User: What is the target?

Expert: It is a RusA family crossover junction endodeoxyribonuclease from Betaproteobacteria, possibly one domain of it. Enzymes of this family cut four-way DNA junctions.

User: Here is the target sequence: MILLPYPVSANRYWRTFRNRTVRSAEATKYRKEAQLAFLLAGSKKIDGPVRVAIKFHPRANKDGGASKSRLDIDNVIKVTLDALNGLAYDDDKQVVAVSAELSTPIPCGGLTVTMEAA

And here is the starting design, a 65-residue minibinder: DELERRFKNLVKIMYKKYDKVEDFRMYFPDGSAYMYMTLRKGGEVYYALAKYKGDNRFKMAVIEV

Predicted complex (target, then binder):
């Protein structure tokens, strides 16, 4: 289980540069934060097919309720899988199943990611 | 409250080793407590993540940027 910070939105994660899609500076930082989380968890790279499960934690309001200003869950999936590419697996084609669900709000929001060999 | 005090103490310790501790963000999934930090020393930049382990203990990972 890996605990990631609140993801960068897809429209800020990728930039168009000279007709190429490239990772932004924010995306590069997010991928390094994912590397820290992977190292801290003692997680190991999976060499074969991978199942990925994502719990998306919205930002908590002052009253503890979920912020309504949150990313769409498909946006979260795209960014999460890219952040783990080259870290939890060498190629995102290894991902044969992905699930994502909205979960409990937490301060600053975040992701709980579980990965297992398929 | 108690977790904030523990992380503030960690920040104080990090200032003994580094010139700057900045961009720290705390994050509390499922009762666990984590903090991301940017650390600077001698022109070098590091990213760090600390997990509170209880009993004034932290587990930490650091990477150079």
């Amino acid at each position: 289980m890996i605990l990631l910070p609140y993801p960068v939105s897809a429209n800020r994660y990728w930039r168009t540069f000279r007709n190429r899609t490239v990772r932004s500076a924010e995306a590069t930082k997010y991928r390094k934060e994912a590397q820290l989380a992977f190292l801290l968890a003692g997680s190991k790279k999976i060499d074969g097919p991978v199942r990925v499960a994502i719990k998306f934690h919205p930002r908590a309001n002052k009253d503890g309720g979920a912020s309504k200003s949150r990313l769409d869950i498909d946006n979260v999936i795209k960014v999460t899988l890219d952040a783990l590419n080259g870290l939890a697996y060498d190629d995102d084609k290894q991902v044969v199943a992905v699930s994502a669900e909205l979960s409990t709000p937490i301060p600053c929001g975040g992701l709980t990611v579980t990965m297992e060999a398929a | 409250d108690e977790l904030e005090r523990r992380f503030k103490n960690l920040v104080k310790i990090m200032y003994k080793k580094y010139d700057k501790v900045e961009d720290f963000r705390m994050y509390f999934p499922d009762g666990s407590a984590y903090m991301y930090m940017t650390l600077r020393k001698g022109g070098e930049v590091y990213y760090a993540l600390a997990k509170y382990k209880g009993d004034n203990r932290f587990k930490m990972a650091v990477i150079e940027v």

What does the site look like?

Expert: One side is a target helix carrying charged K29, K32 and E33, polar Q35, and hydrophobic L36, A37 and L40. The other includes L3, L4 and P5 near the target's N-terminus, along with H57 and a loop around P107. The binder faces this surface with four strands. The structures and binding effects discussed here are all computed, and none is measured.

User: Take the starting design as the parent, to be replaced whenever a variant improves on it. What does Y36R do?

Expert: Predicted affinity decreases. Binder Y36, on the second strand, lies against target P5, E33 and L36, whereas arginine keeps only E33. The salt bridge from binder R25 to target E33 also disappears. A flexible, charged side chain probably covers this partly hydrophobic patch less well than a flat ring.

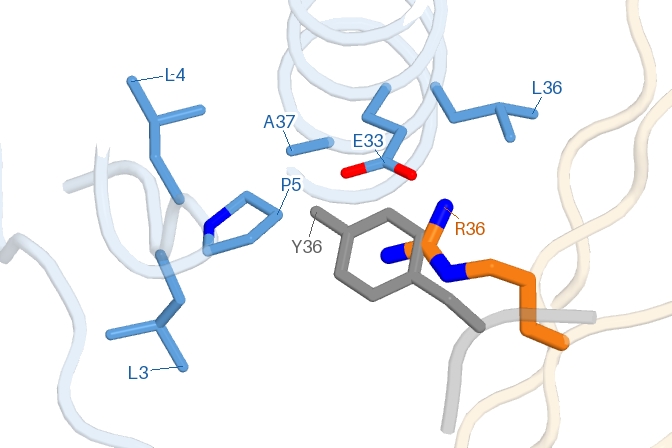
Y36R near target P5, E33 and L36, with the old side chain in gray, the new one in orange and target residues in blue. The close-ups each come from a single predicted structure, whose polar contacts are dashed; the description keeps to bonds found in a majority of the models.

User: What about D30S+I63N?

Expert: This variant is expected to reduce affinity. Binder loop position 30 has no steady target contact with either residue. I63, on the fourth strand, rests on target K32, Q35 and L36, which asparagine only grazes. Other contacts rearrange, including a new salt bridge from binder D23 to target K29. Lost hydrophobic packing at 63 is a plausible cause, though the pair does not separate the two mutations.

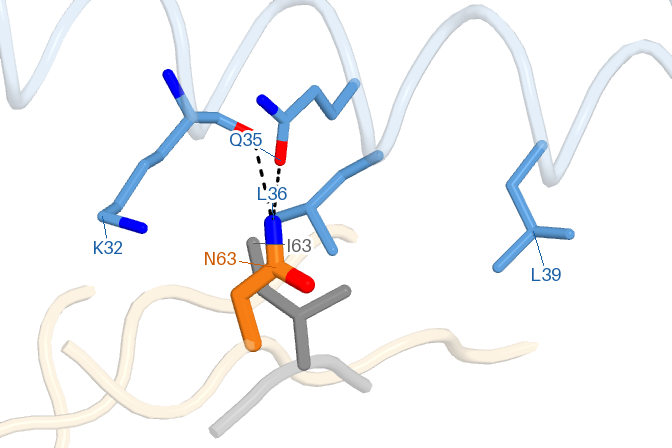
I63N beside target K32, Q35, L36 and L39.

User: And D30E?

Expert: Predicted affinity is essentially unchanged, so the parent stays. The longer glutamate reaches from the binder loop to touch target H57 and hydrogen bond with T112. Such polar contacts may only just repay the cost of displacing water and restraining a flexible side chain.

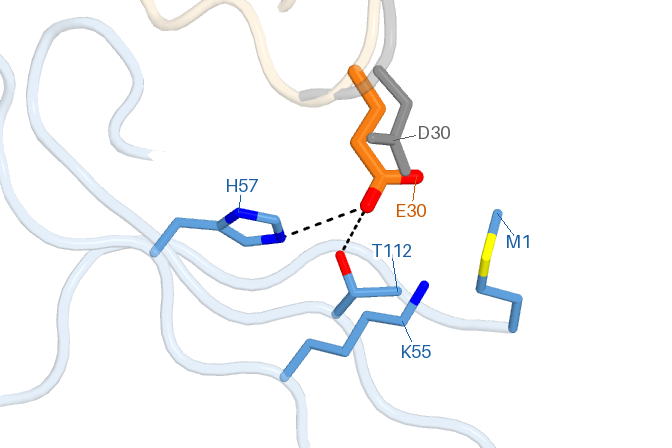
D30E with target M1, K55, H57 and T112.

User: How does L49M+I63L fare?

Expert: It is far less likely to bind, by the model. In the parent, binder L49 on the third strand sits against target L36, A37 and L40, and I63 meets the same helix. The variant has no reliable placement, so its contacts cannot be read. Both replacements are hydrophobic, which hints that shape matters at one or both positions.

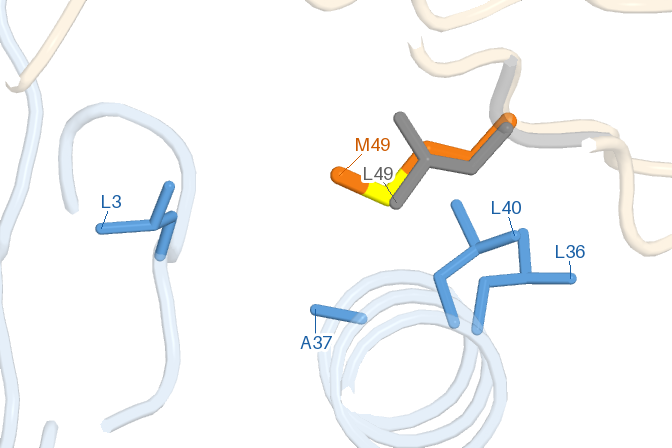
L49M and target L3, L36, A37 and L40.

User: What happens with M26I+L49Q?

Expert: Predicted affinity decreases sharply. Binder M26, on the first strand, only brushes target C108 in the parent, while L49 occupies the hydrophobic patch on the helix. A polar amide seems poorly suited to that patch, but the model cannot place this variant with confidence, and M26I may contribute too.

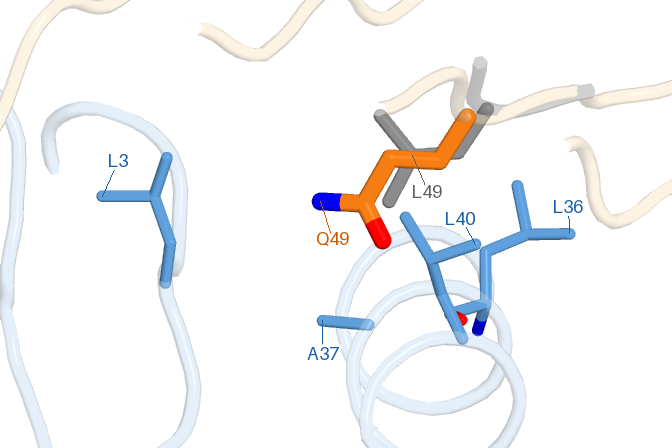
L49Q alongside target L3, L36, A37 and L40.

User: What is the prediction for Y36K+I63S?

Expert: The pair is expected to reduce affinity greatly, and no dependable bound arrangement emerges. Binder Y36 and I63 both touch target L36 in the parent. A charged lysine and a small polar serine probably remove much of the hydrophobic cover there, although their separate effects are unknown.

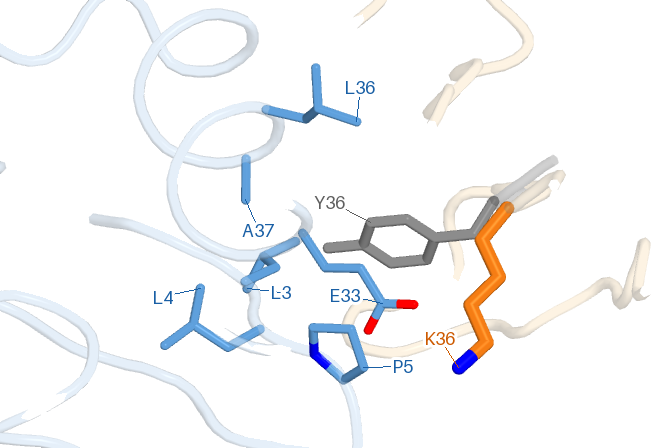
Y36K near target P5, E33, L36 and A37.

User: And L49V?

Expert: By the model, it is less likely to bind. Valine still touches target L36 and L40 but no longer reaches A37. Binder Y36 gains a hydrogen bond to the backbone of target L3, apparently without making up the difference. Being one carbon smaller, valine may leave the patch underfilled.

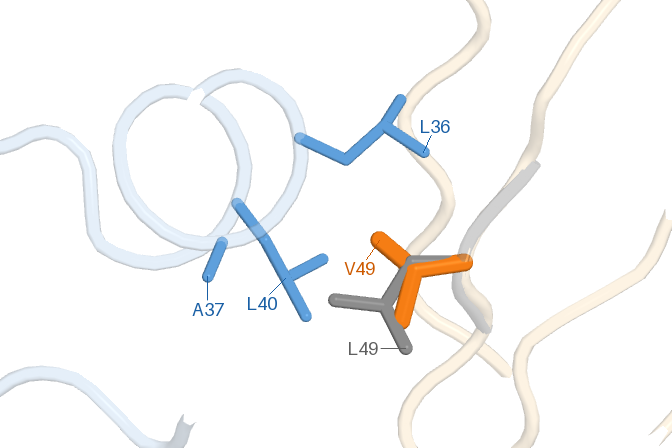
L49V facing target L36, A37 and L40.

User: What does K59R do?

Expert: Predicted affinity decreases. Binder K59, on the fourth strand, lies against target L40 and hydrogen bonds to its backbone. Arginine keeps the positive charge and does both of those things, so the contacts do not explain the decline.

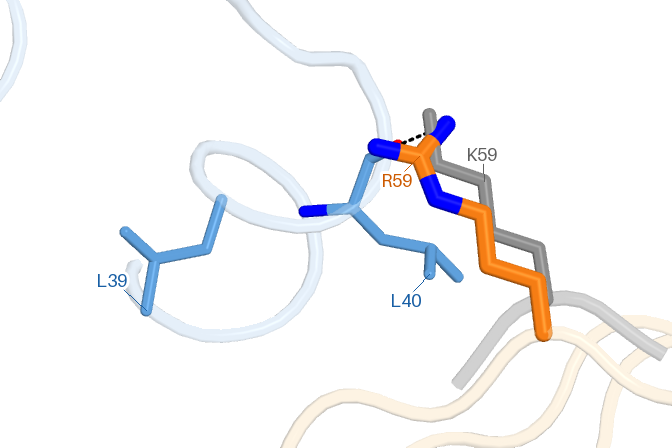
K59R next to target L39 and L40.

User: How about D23S+L49V?

Expert: Expected affinity stays about the same, and the parent is kept. Valine again misses target A37, and serine gives up the faint contact of binder D23 with target K29. Along the binder's first strand, F24 gains target P5 and M26 gains L4 and P5, while R25 loses its salt bridge and nearby P29 leaves target L3. Since L49V alone is unfavorable, D23S appears to compensate, perhaps through this repacking.

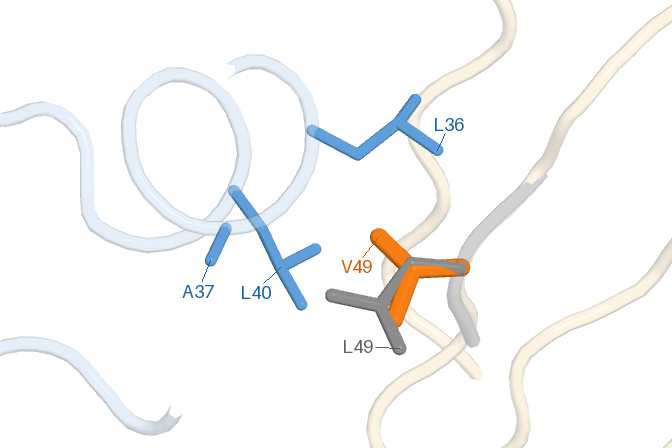
L49V, from D23S+L49V, with target L36, A37 and L40.

User: What about T38Y+Y47H?

Expert: A large decrease in affinity is predicted. Binder Y47, on the third strand, lies against target K29 and K32, while T38 on the second strand scarcely meets K29. Histidine offers less surface for the long lysine side chains, and a tyrosine at 38 could crowd the area. Both ideas are tentative, as the mutations come together and the variant's position on the target is uncertain.

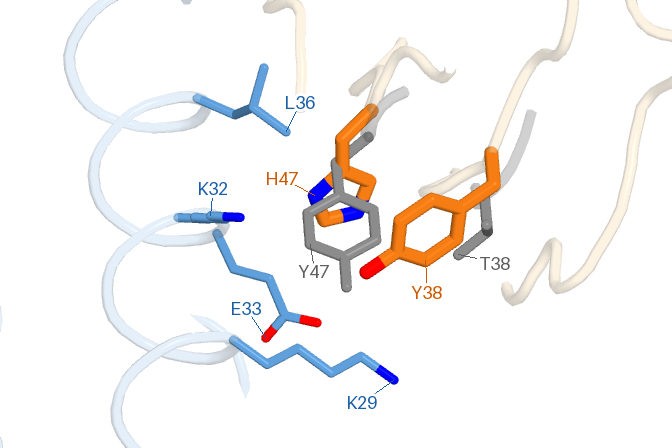
T38Y and Y47H near target K29, K32, E33 and L36.

User: How does V62I+E64P fare?

Expert: This variant is expected to enhance affinity, and it becomes the parent. Both positions are on the binder's fourth strand, flanking I63. Isoleucine at 62 only skims target L36, as valine does, and proline at 64 lightly touches K32, where glutamate has no steady contact. These small differences do not account for the gain. Proline might stiffen the end of the strand, but neither mutation can be credited alone.

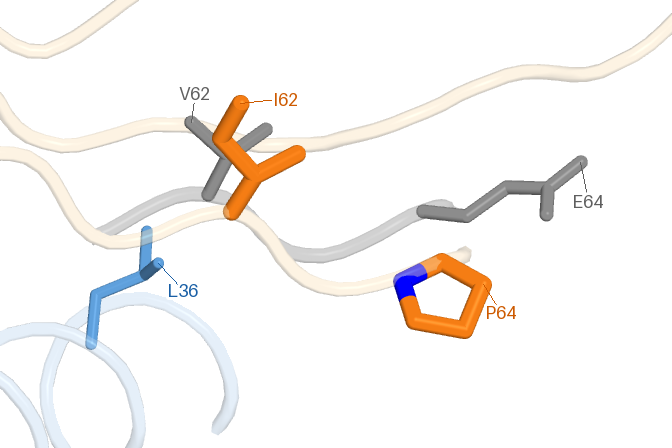
V62I and E64P with target L36.

User: On that parent, what does M37F+L49M do?

Expert: Predicted affinity decreases substantially. Binder position 37, on the second strand, has no lasting target contact before or after, and methionine at 49 still touches target L36, A37 and L40. The contacts leave the loss unexplained, though a bulky phenylalanine could disturb the binder's own packing.

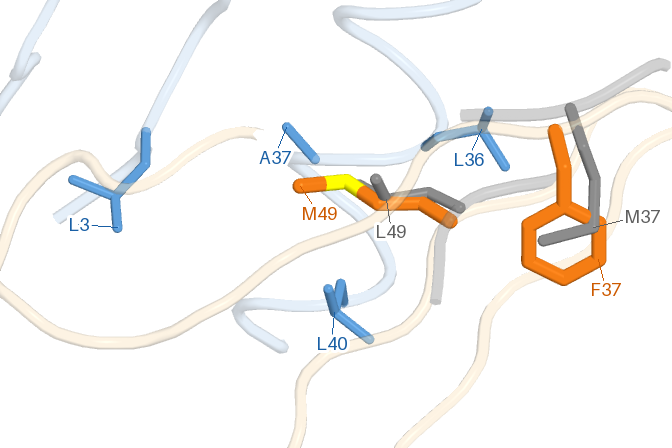
M37F and L49M with target L3, L36, A37 and L40.

User: And L49M by itself?

Expert: It is expected to reduce affinity, though less than the pair does, suggesting that M37F has a cost of its own. Methionine keeps leucine's three partners, but the binder shifts. Its F24 and M26 pick up contacts around target P5, R25 moves away from target K29 and E33, and Y27 loses its hydrogen bond to the backbone of target L4. The longer, unbranched side chain may fit the helix less snugly.

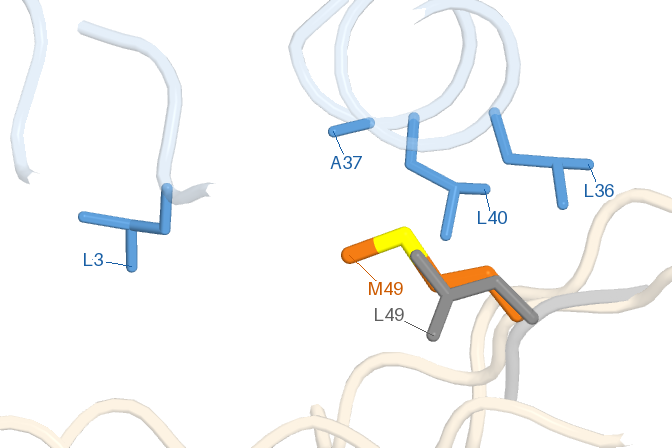
L49M against target L3, L36, A37 and L40.

User: What happens with I63L?

Expert: The model makes it much less likely to bind. Leucine keeps target Q35 and L36 but loses K32. The binder shifts here too, trading the R25 salt bridge and the Y27 hydrogen bond for packing on target L3, L4 and P5. The two side chains are the same size, so isoleucine's branch close to the backbone, which also suits strands, probably matters.

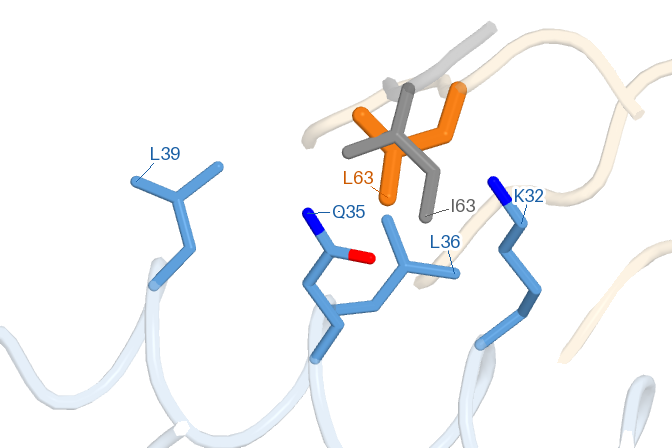
I63L beside target K32, Q35, L36 and L39.

User: What about Y34F?

Expert: Predicted affinity increases greatly, and Y34F joins V62I+E64P in the parent. In the previous parent, this second-strand tyrosine touches target L40, whereas phenylalanine packs against L3. Binder F28 also gains target L3, and M26 gains L4 and P5. Removing the hydroxyl may let the ring settle among leucines without burying a polar group.

The R25 salt bridge and Y27 hydrogen bond are lost, and R25 leaves the like-charged target K29. A similar rearrangement accompanies L49M and I63L, so it cannot explain the gain by itself.

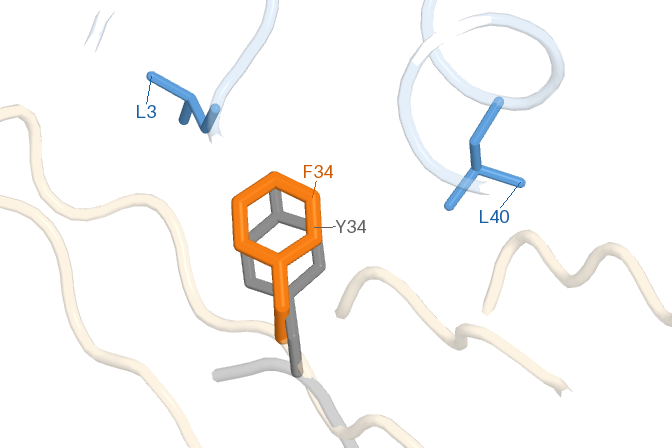
Y34F with target L3 and L40.

User: What does Y36R do on this parent?

Expert: It is expected to reduce affinity sharply. Binder Y36 here packs on target P5, E33 and L36 and hydrogen bonds to the backbone of E33. Arginine forms a salt bridge with E33 but gives up P5, L36 and that backbone bond. Binder M26 also loses target L4, and P29 loses T104. As in the starting design, the ring's broad coverage seems more valuable than a positive charge.

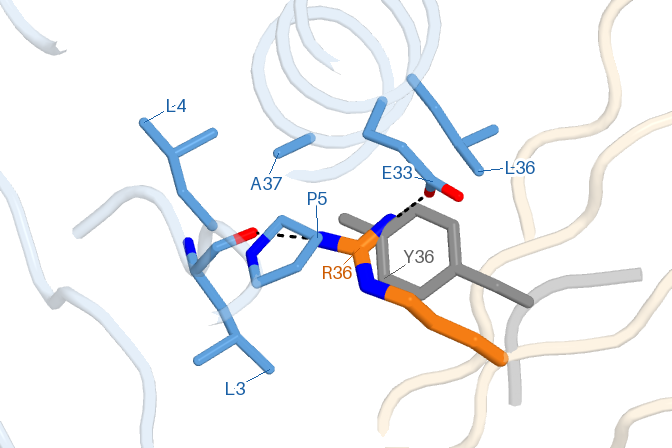
Y36R on the F34 parent, near target L4, P5, E33 and L36.

User: Which design is best overall?

Expert: It is the one with Y34F+V62I+E64P, which has a confidently modelled interface and is predicted to bind far better than the starting design.

Its sequence is: DELERRFKNLVKIMYKKYDKVEDFRMYFPDGSAFMYMTLRKGGEVYYALAKYKGDNRFKMAIIPV

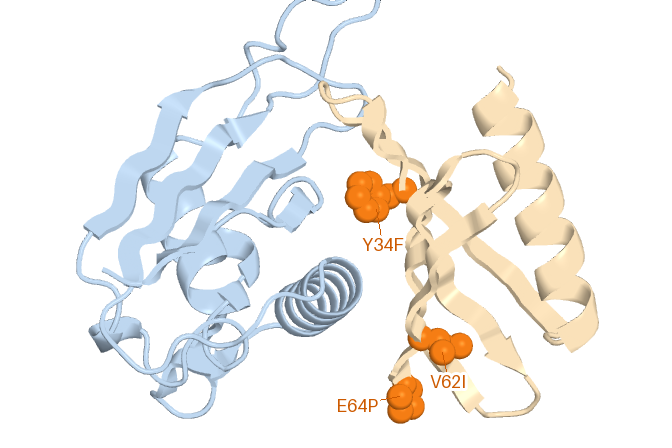
The final complex, with the target in pale blue, the binder in pale orange and the side chains that differ from the start as orange spheres.

User: What does this target want from a binder?

Expert: The predictions favor closely fitted hydrophobic and aromatic side chains. Along the target helix, that means binder L49 on L36, A37 and L40, and binder I63 on K32, Q35 and L36. Binder Y36 spans target P5, E33 and L36, Y47 lies along K29 and K32, and K59 reaches the backbone of L40. On the other side, phenylalanine is preferred to tyrosine at 34, against target L3. Binder F24, M26, F28 and P29 extend the contact across the target's N-terminal segment, H57 and the loop around I106, though their individual importance is untested. I62 and P64 are favored as a pair.

The predictions discourage replacing Y36 with a positive residue or putting polar residues at 49 or 63, although the evidence against polar residues comes only from paired mutations. Even the conservative L49M, L49V, I63L and K59R each reduce predicted affinity alone. Extra salt bridges or hydrogen bonds do not appear to make up for lost packing.